# Tuning a minibinder against a DUF1893 domain-containing protein

The target is a DUF1893 domain-containing protein from Chloroflexota, or possibly one domain of it.

Target sequence: MEDIDLARSLLKDDKQHLVIVKKGQVLFTSRERGIAPFFQAVKSMEKDLHNAAVADRVVGLAVAMLCLHARIASVYGGIASQKALDMLKKKGVAVSSGNTVPYISNYDGTDLCPFEKLAESCRKPSQLFAALLALFAEGGQ

Starting minibinder, 66 residues: QIDIDGMSREGLVIYAFALATAAYLQARARGIDVNPFYDYENMSIEELKEVIEEIREELKELREQQ

Predicted complex (target, then binder):
Amino acid sequence: MEDIDLARSLLKDDKQHLVIVKKGQVLFTSRERGIAPFFQAVKSMEKDLHNAAVADRVVGLAVAMLCLHARIASVYGGIASQKALDMLKKKGVAVSSGNTVPYISNYDGTDLCPFEKLAESCRKPSQLFAALLALFAEGGQ
Amino acid sequence: QIDIDGMSREGLVIYAFALATAAYLQARARGIDVNPFYDYENMSIEELKEVIEEIREELKELREQQ
Repeated sequence: MEDIDLARSLLKDDKQHLVIVKKGQVLFTSRERGIAPFFQAVKSMEKDLHNAAVADRVVGLAVAMLCLHARIASVYGGIASQKALDMLKKKGVAVSSGNTVPYISNYDGTDLCPFEKLAESCRKPSQLFAALLALFAEGGQ
Repeated sequence: QIDIDGMSREGLVIYAFALATAAYLQARARGIDVNPFYDYENMSIEELKEVIEEIREELKELREQQ
């Protein structure tokens, strides 16, 4: 079983939103919505995530850039934005999605998700990672 | 807090956007409908530093509200 197949199967548990697998081992899981758990995993685990597989219920541009920063090898998104898929494919990441959408909106559907707006201001994955460091250091929560 | 005095202009733009995102999220959690996103790309370095400090003060006030 490939790491991405294991990660995807574990994501189908209704309580998981994020699963990270490497060499047949589950490295991280979270039931929390949003980008914060993945950001914390990338920050704390660093090189341990290199070549891992990531399954996430929602993959937007911000998640895609974090994957590139952490050198993730394969990604599955339950819902994925077209920009996220294109970015990952262009960089050689094996990626698939359950449903592809044009963009990831905020909770009430009136605008882009705030993290997608932030990701769009960045040219490189390392810039997004630094921006999230600043956001969580200055903004708290 | 992050020291902004040594940041490039591009770094200041991205940092201002990050802080605005944080302020937006905290205001929305309290039911306050604000749009703190400005055209940072067209601000001078001095203007960017000023707006960053303004957003920092807003974040401090939001964190201290009950």

The site is mostly helical. Target Pro114, Phe115, Leu118, Ala131, Ala134 and Leu135 offer a nonpolar surface, accompanied by polar target residues such as Lys117, Arg123, Gln127 and Glu138. The binder lays its first helix along this surface, while its second helix reaches target Glu138.

All structures and binding changes here are computed, not measured in the lab. Each mutant is built on and compared with the reference, the best design so far, which is initially the starting sequence. Residues belong to the binder unless marked as the target's.

## The middle of the first helix and the chain ends

The sequence containing Gln1→Arg + Leu25→Tyr is predicted to bind the target more loosely. In the reference, Gln1 rests against target Glu138, and Leu25 lies on target Pro114 and Phe115. The mutant cannot be placed reliably on the target, so there are no new contacts to show which substitution is responsible.

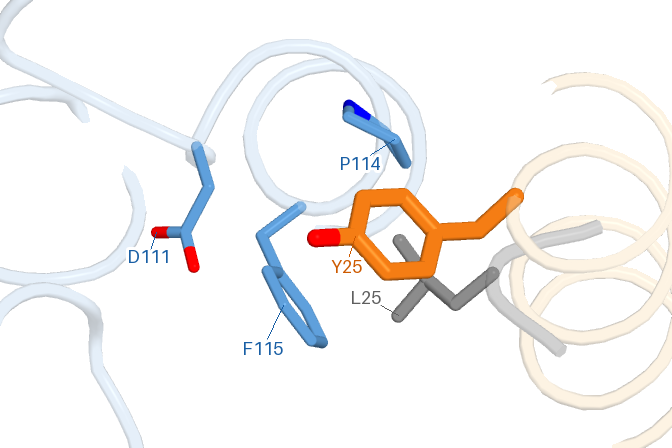
Leu25→Tyr, with the old side chain in gray, the new one in orange, and target Asp111, Pro114 and Phe115 in blue. Only one of the repeated predictions is pictured each time, with dashes for its possible hydrogen bonds; the description keeps to bonds found in a majority of the models.

Seemingly, the Ala18→Arg mutant's computed affinity is lower than the reference's. The methyl group of Ala18 meets target Ala131, whereas arginine leaves the binding mode uncertain. Two alanines in contact imply closely spaced helices, probably with little room for a long, charged side chain.

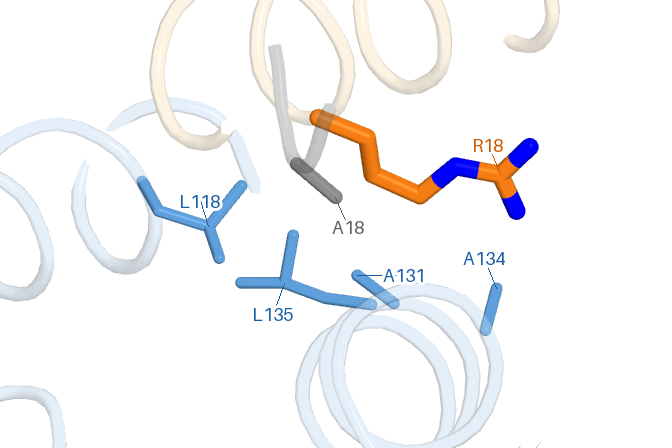
Ala18→Arg beside target Leu118, Ala131, Ala134 and Leu135.

In terms of modelled binding, Thr21→Tyr makes the binder inferior to the reference. Thr21 sits against target Pro114 and Leu135, and no dependable complex emerges with tyrosine. The ring is presumably too bulky for the space that threonine occupies.

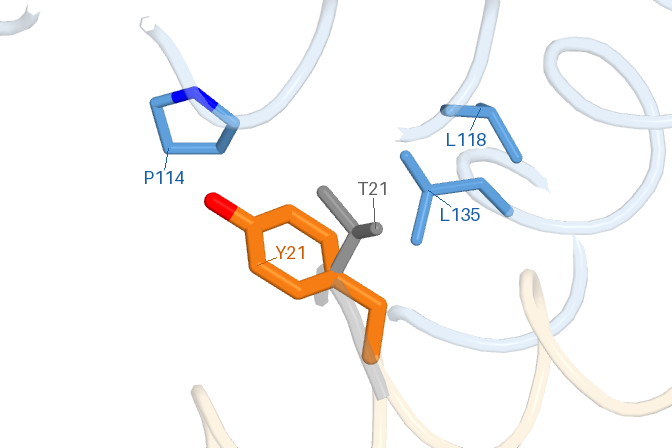
Thr21→Tyr with target Pro114, Leu118 and Leu135.

Predicted affinity for the Gln1→Ser + Arg63→Lys mutant stays about the same. Ser1 only grazes target Glu138. On the second helix, Lys63 keeps arginine's hydrogen bond to that residue's backbone and adds contact with target Gly139. Elsewhere, Phe17 loses target Lys117 and Leu118, and Arg56 loses its salt bridge to target Glu138. Gains and losses may offset each other, and the starting design remains the reference.

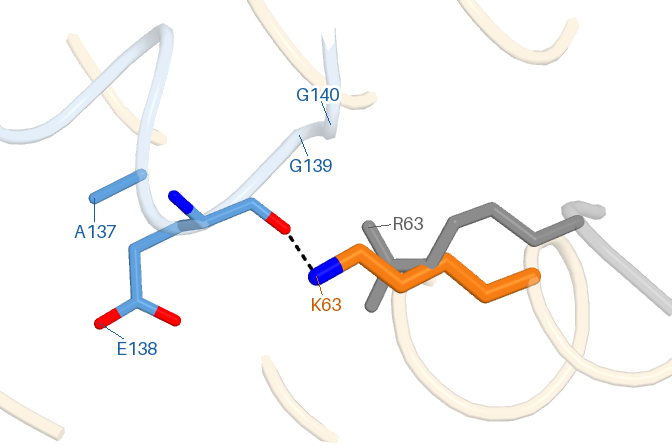
Arg63→Lys near target Glu138, Gly139 and Gly140.

As I read the prediction, Thr21→Val is a large gain for binding. Val21 keeps the contacts with target Pro114 and Leu135 and adds target Phe115. Phe37 also picks up target Lys117 as Phe17 lets go of it, and Gln1 eases away from target Glu138.

Valine has nearly threonine's shape, with a methyl in place of the hydroxyl. Burying a hydroxyl among nonpolar groups costs it hydrogen bonds to water, so the likely benefit is better-matched chemistry at the same size. This mutant becomes the reference.

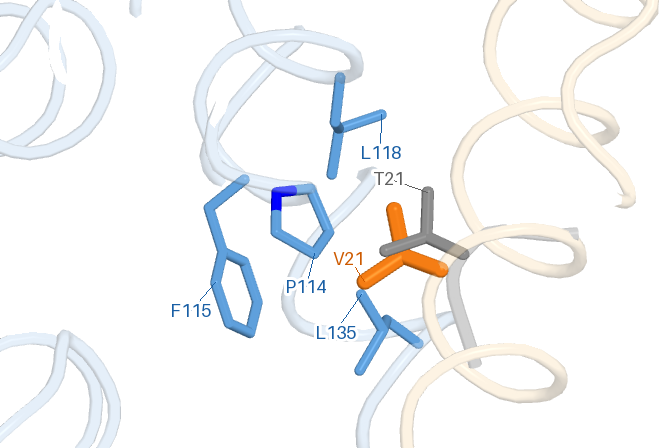
Thr21→Val among target Pro114, Phe115, Leu118 and Leu135.

## Toward the two ends of the first helix

The sequence containing Arg28→Lys + Leu59→Glu is expected to bind far more loosely. Arg28 only brushes target Tyr107, and Leu59, on the second helix, only brushes target Glu138. Neither replacement holds a stable contact, and Ala18 loses target Ala131. Glu59 may be repelled by target Glu138, although its effect cannot be separated from that of Lys28.

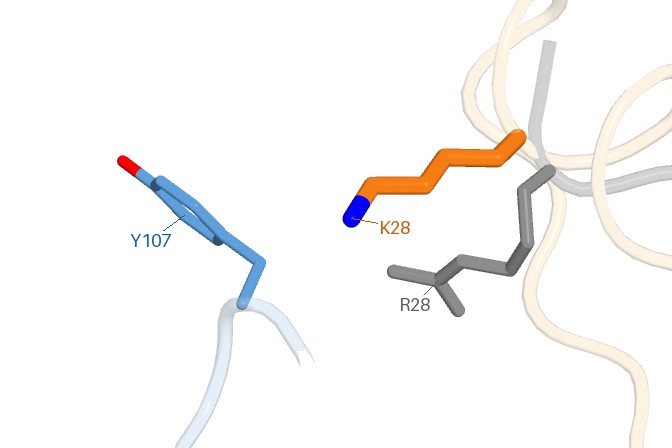
Arg28→Lys next to target Tyr107.

The Glu10→Thr + Tyr24→Lys mutant's modelled affinity appears much lower than the reference's. Glu10 forms a salt bridge with target Arg123 and a hydrogen bond with target Gln127, while Tyr24 covers target Pro114. The mutant has no convincing placement. Threonine cannot supply the negative charge, and lysine lacks the flat ring, so either loss could matter.

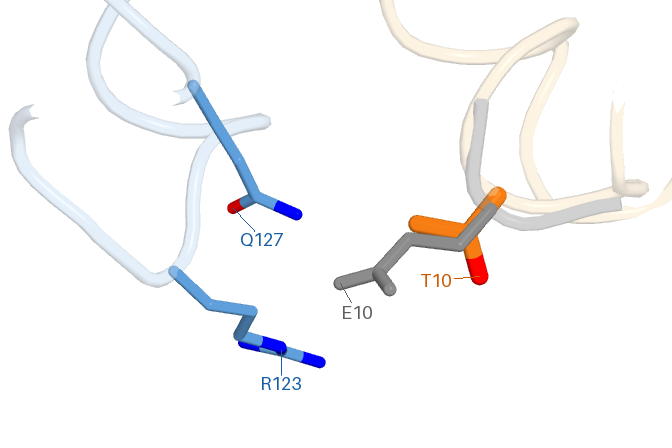
Glu10→Thr with target Arg123 and Gln127.

For predicted binding, Gln1→Tyr + Ile14→Thr leaves the binder far inferior to the reference. Gln1 has only a glancing contact with target Glu138, but Ile14 nestles against target Ser121, Cys122 and Gln127. How the mutant would dock is unresolved. A smaller, more polar residue at position 14 plausibly weakens that packing, though Tyr1 may contribute too.

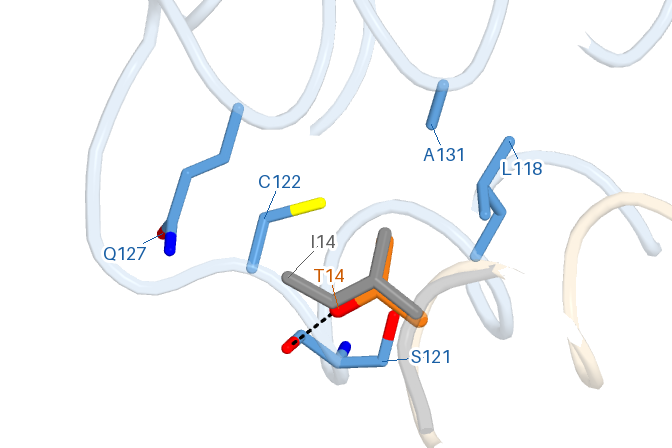
Ile14→Thr near target Ser121, Cys122 and Gln127.

## Aromatic residues around target Pro114

Predicted affinity for the Tyr24→Met mutant goes down. Both side chains lie against target Pro114, so the contacts alone do not explain the drop. Aromatic rings often stack well on proline, and flexible methionine may be a poorer partner for it.

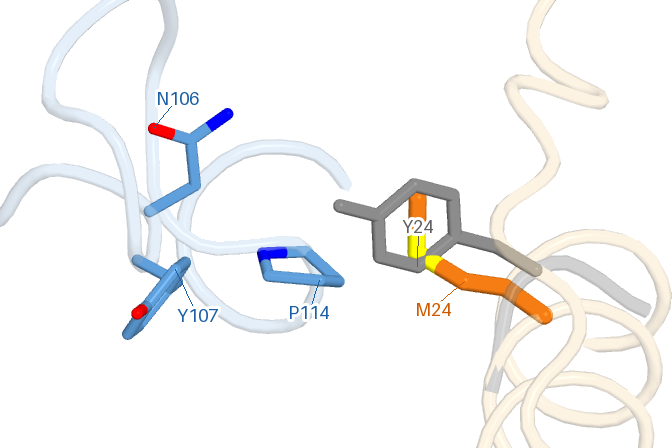
Tyr24→Met beside target Asn106, Tyr107 and Pro114.

The way I see it, Phe37→Glu is a loss for computed binding. Phe37 reaches from the loop between the binder's helices to target Pro114 and Lys117. Glutamate makes no lasting contact, despite the prospect of pairing with that lysine. Phe17 and Tyr38 both gain contact with target Lys117, apparently without making up for the missing ring.

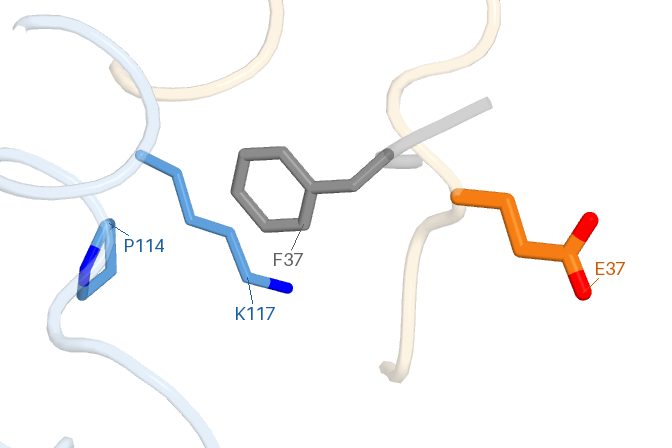
Phe37→Glu with target Pro114 and Lys117.

The sequence containing Tyr24→Phe + Glu41→Tyr is predicted to bind about as tightly as the reference. Phe24 still covers target Pro114, and Tyr41 turns a faint loop contact with target Ser121 into fuller packing. This suggests that the ring at position 24 matters more than its hydroxyl, unless the two substitutions cancel out. Neither is kept.

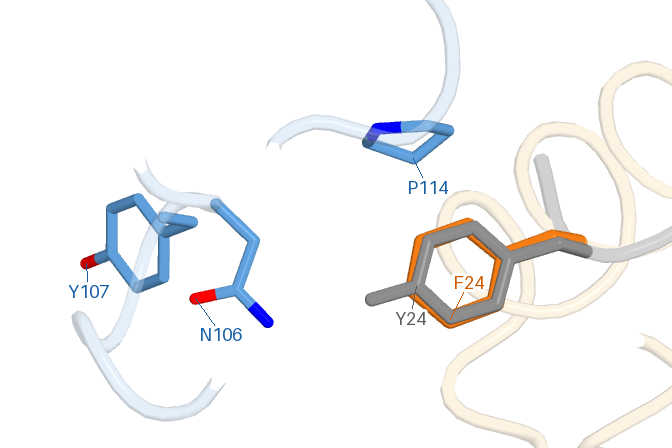
Tyr24→Phe beside target Asn106, Tyr107 and Pro114.

## The nonpolar face and the target's C-terminal edge

Seemingly, the Ala18→Tyr + Gln26→Phe mutant's computed affinity is far below the reference's. Ala18 faces target Ala131, while Gln26 lightly touches target Glu138 and Gly139. With both rings added, no trustworthy complex results. Crowding at position 18 would agree with the arginine mutant, but Phe26 could share the blame.

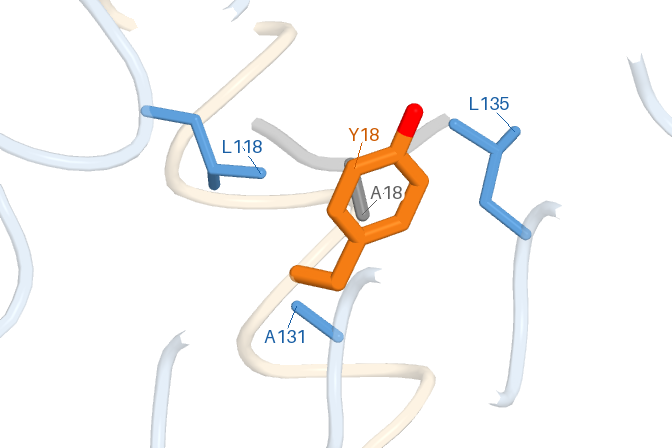
Ala18→Tyr with target Leu118, Ala131 and Leu135.

In terms of expected binding, Leu25→Tyr + Arg63→Lys makes the binder superior to the reference. Leu25 at this stage contacts only target Phe115, whereas Tyr25 spans target Pro114 and Phe115. Lys63 preserves the hydrogen bond to the backbone of target Glu138 and adds contact with target Gly139. Ile2 also regains a backbone hydrogen bond to target Glu138, and Phe17 returns to target Lys117. Both substitutions join Val21 in the reference.

The broader ring plausibly covers the nonpolar patch better, but neither substitution has been tested alone. Tyr25 earlier appeared in a losing mutant, alongside Arg1 and Thr21, which shows why a pair's result should not be assigned to each member.

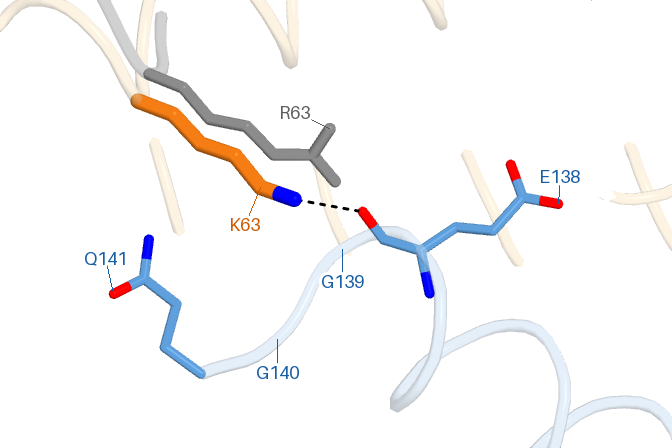
Arg63→Lys near target Glu138, Gly139, Gly140 and Gln141.

Predicted affinity for the Phe17→Tyr mutant is essentially unchanged. Either ring lies across target Lys117, Leu118 and Ser121, although Ala22 loses touch with target Leu135 in the mutant. The added hydroxyl finds no hydrogen bond to the target and seems to offer little, so Phe17 stays.

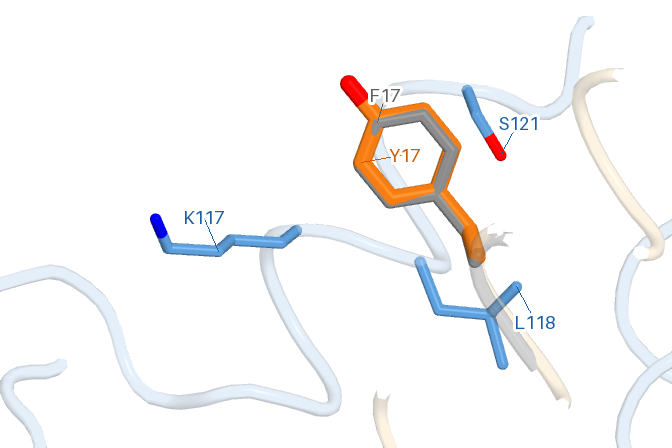
Phe17→Tyr against target Lys117, Leu118 and Ser121.

## The binder's loops and the helix between them

I read Ile2→Leu + Glu41→Arg as a gain for modelled binding. Ile2 rests on target Ala134 and makes a backbone hydrogen bond to target Glu138, but Leu2 merely skims both. Where Glu41 hardly reaches target Ser121, Arg41 settles against it and hydrogen-bonds to the backbone of target Glu120. Gln1 also recovers its packing on target Glu138.

Arginine is long and, unlike glutamate, can donate a side-chain hydrogen bond to a backbone carbonyl. That is an appealing explanation, although a contribution from Leu2 cannot be excluded. Both substitutions are carried forward.

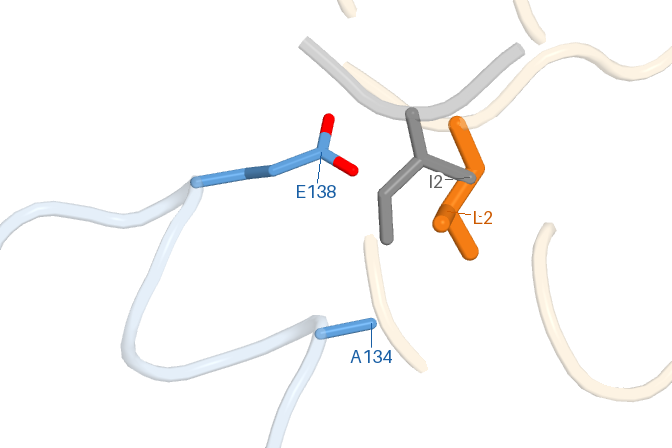
Ile2→Leu beside target Ala134 and Glu138.

The sequence containing Tyr25→His + Phe37→Asp is predicted to bind much more loosely. In the reference, both rings touch target Pro114, with Tyr25 also on target Phe115 and Phe37 on target Lys117. The mutant finds no well-defined position. Smaller, more polar side chains probably strip nonpolar cover from this patch, in keeping with the earlier result for Glu37.

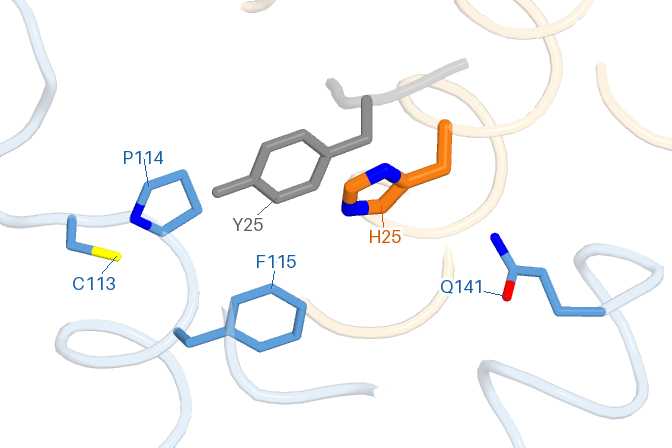
Tyr25→His near target Cys113, Pro114, Phe115 and Gln141.

On the present reference, the Phe17→Tyr mutant's computed affinity seems about the same. The contacts with target Lys117, Leu118 and Ser121 again persist. The hydroxyl thus appears tolerated but unhelpful in two backgrounds, and it is not adopted.

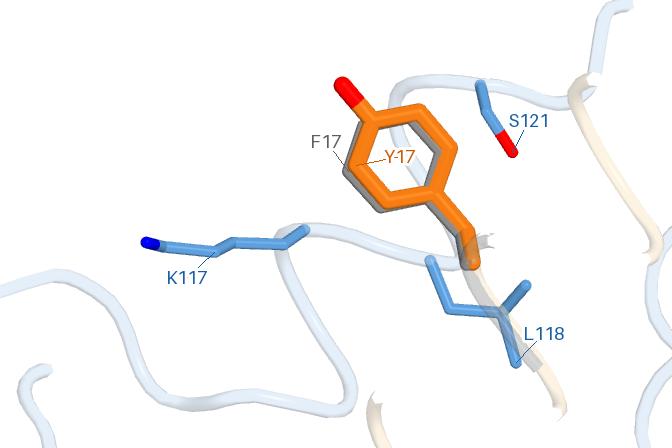
Phe17→Tyr with target Lys117, Leu118 and Ser121.

As for predicted binding, Ala18→Phe makes the binder far inferior to the reference. Ala18 now fits against target Leu118 and Ala131, and phenylalanine yields no credible bound arrangement. Because a nonpolar ring fares poorly here, as charged arginine does, size is the likeliest problem.

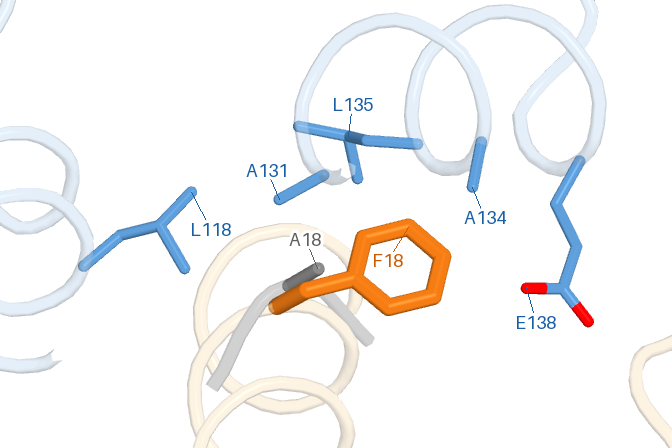
Ala18→Phe among target Leu118, Ala131, Ala134 and Leu135.

## The interface as a whole

The best design carries Ile2→Leu + Thr21→Val + Leu25→Tyr + Glu41→Arg + Arg63→Lys. Its predicted binding is far better than the starting design's, and its interface is modelled with confidence.

Final sequence: QLDIDGMSREGLVIYAFALAVAAYYQARARGIDVNPFYDYRNMSIEELKEVIEEIREELKELKEQQ

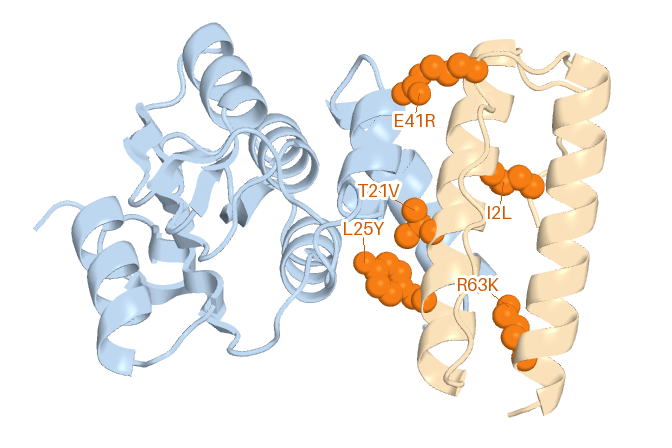
The final complex, with the target in pale blue, the binder in pale orange, and the side chains that differ from the start as orange spheres.

The predictions favor a first helix with a closely fitted nonpolar face. Position 18 does best staying small, as alanine, against target Leu118 and Ala131. Position 21 favors compact, nonpolar valine against target Pro114, Phe115 and Leu135, the only gain traced to a single substitution. Ile14 and either phenylalanine or tyrosine at position 17 extend this face toward target Ser121.

Around target Pro114, the favored design places aromatic rings at positions 24, 25 and 37. Polar contacts complete the interface: Glu10 pairs with target Arg123, Tyr15 hydrogen-bonds to target Glu138, and Arg41 and Lys63 reach the backbone at target Glu120 and Glu138, respectively. Support for positions 10, 14, 25, 41 and 63 comes from paired substitutions, and Tyr15 is never varied, so those preferences are less certain.

The predictions argue against bulky residues at positions 18 and 21, giving up the ring at 24, and acidic residues at 37. More tentatively, they disfavor a small polar residue at 14, losing the negative charge at 10, and adding one at 59, near target Glu138.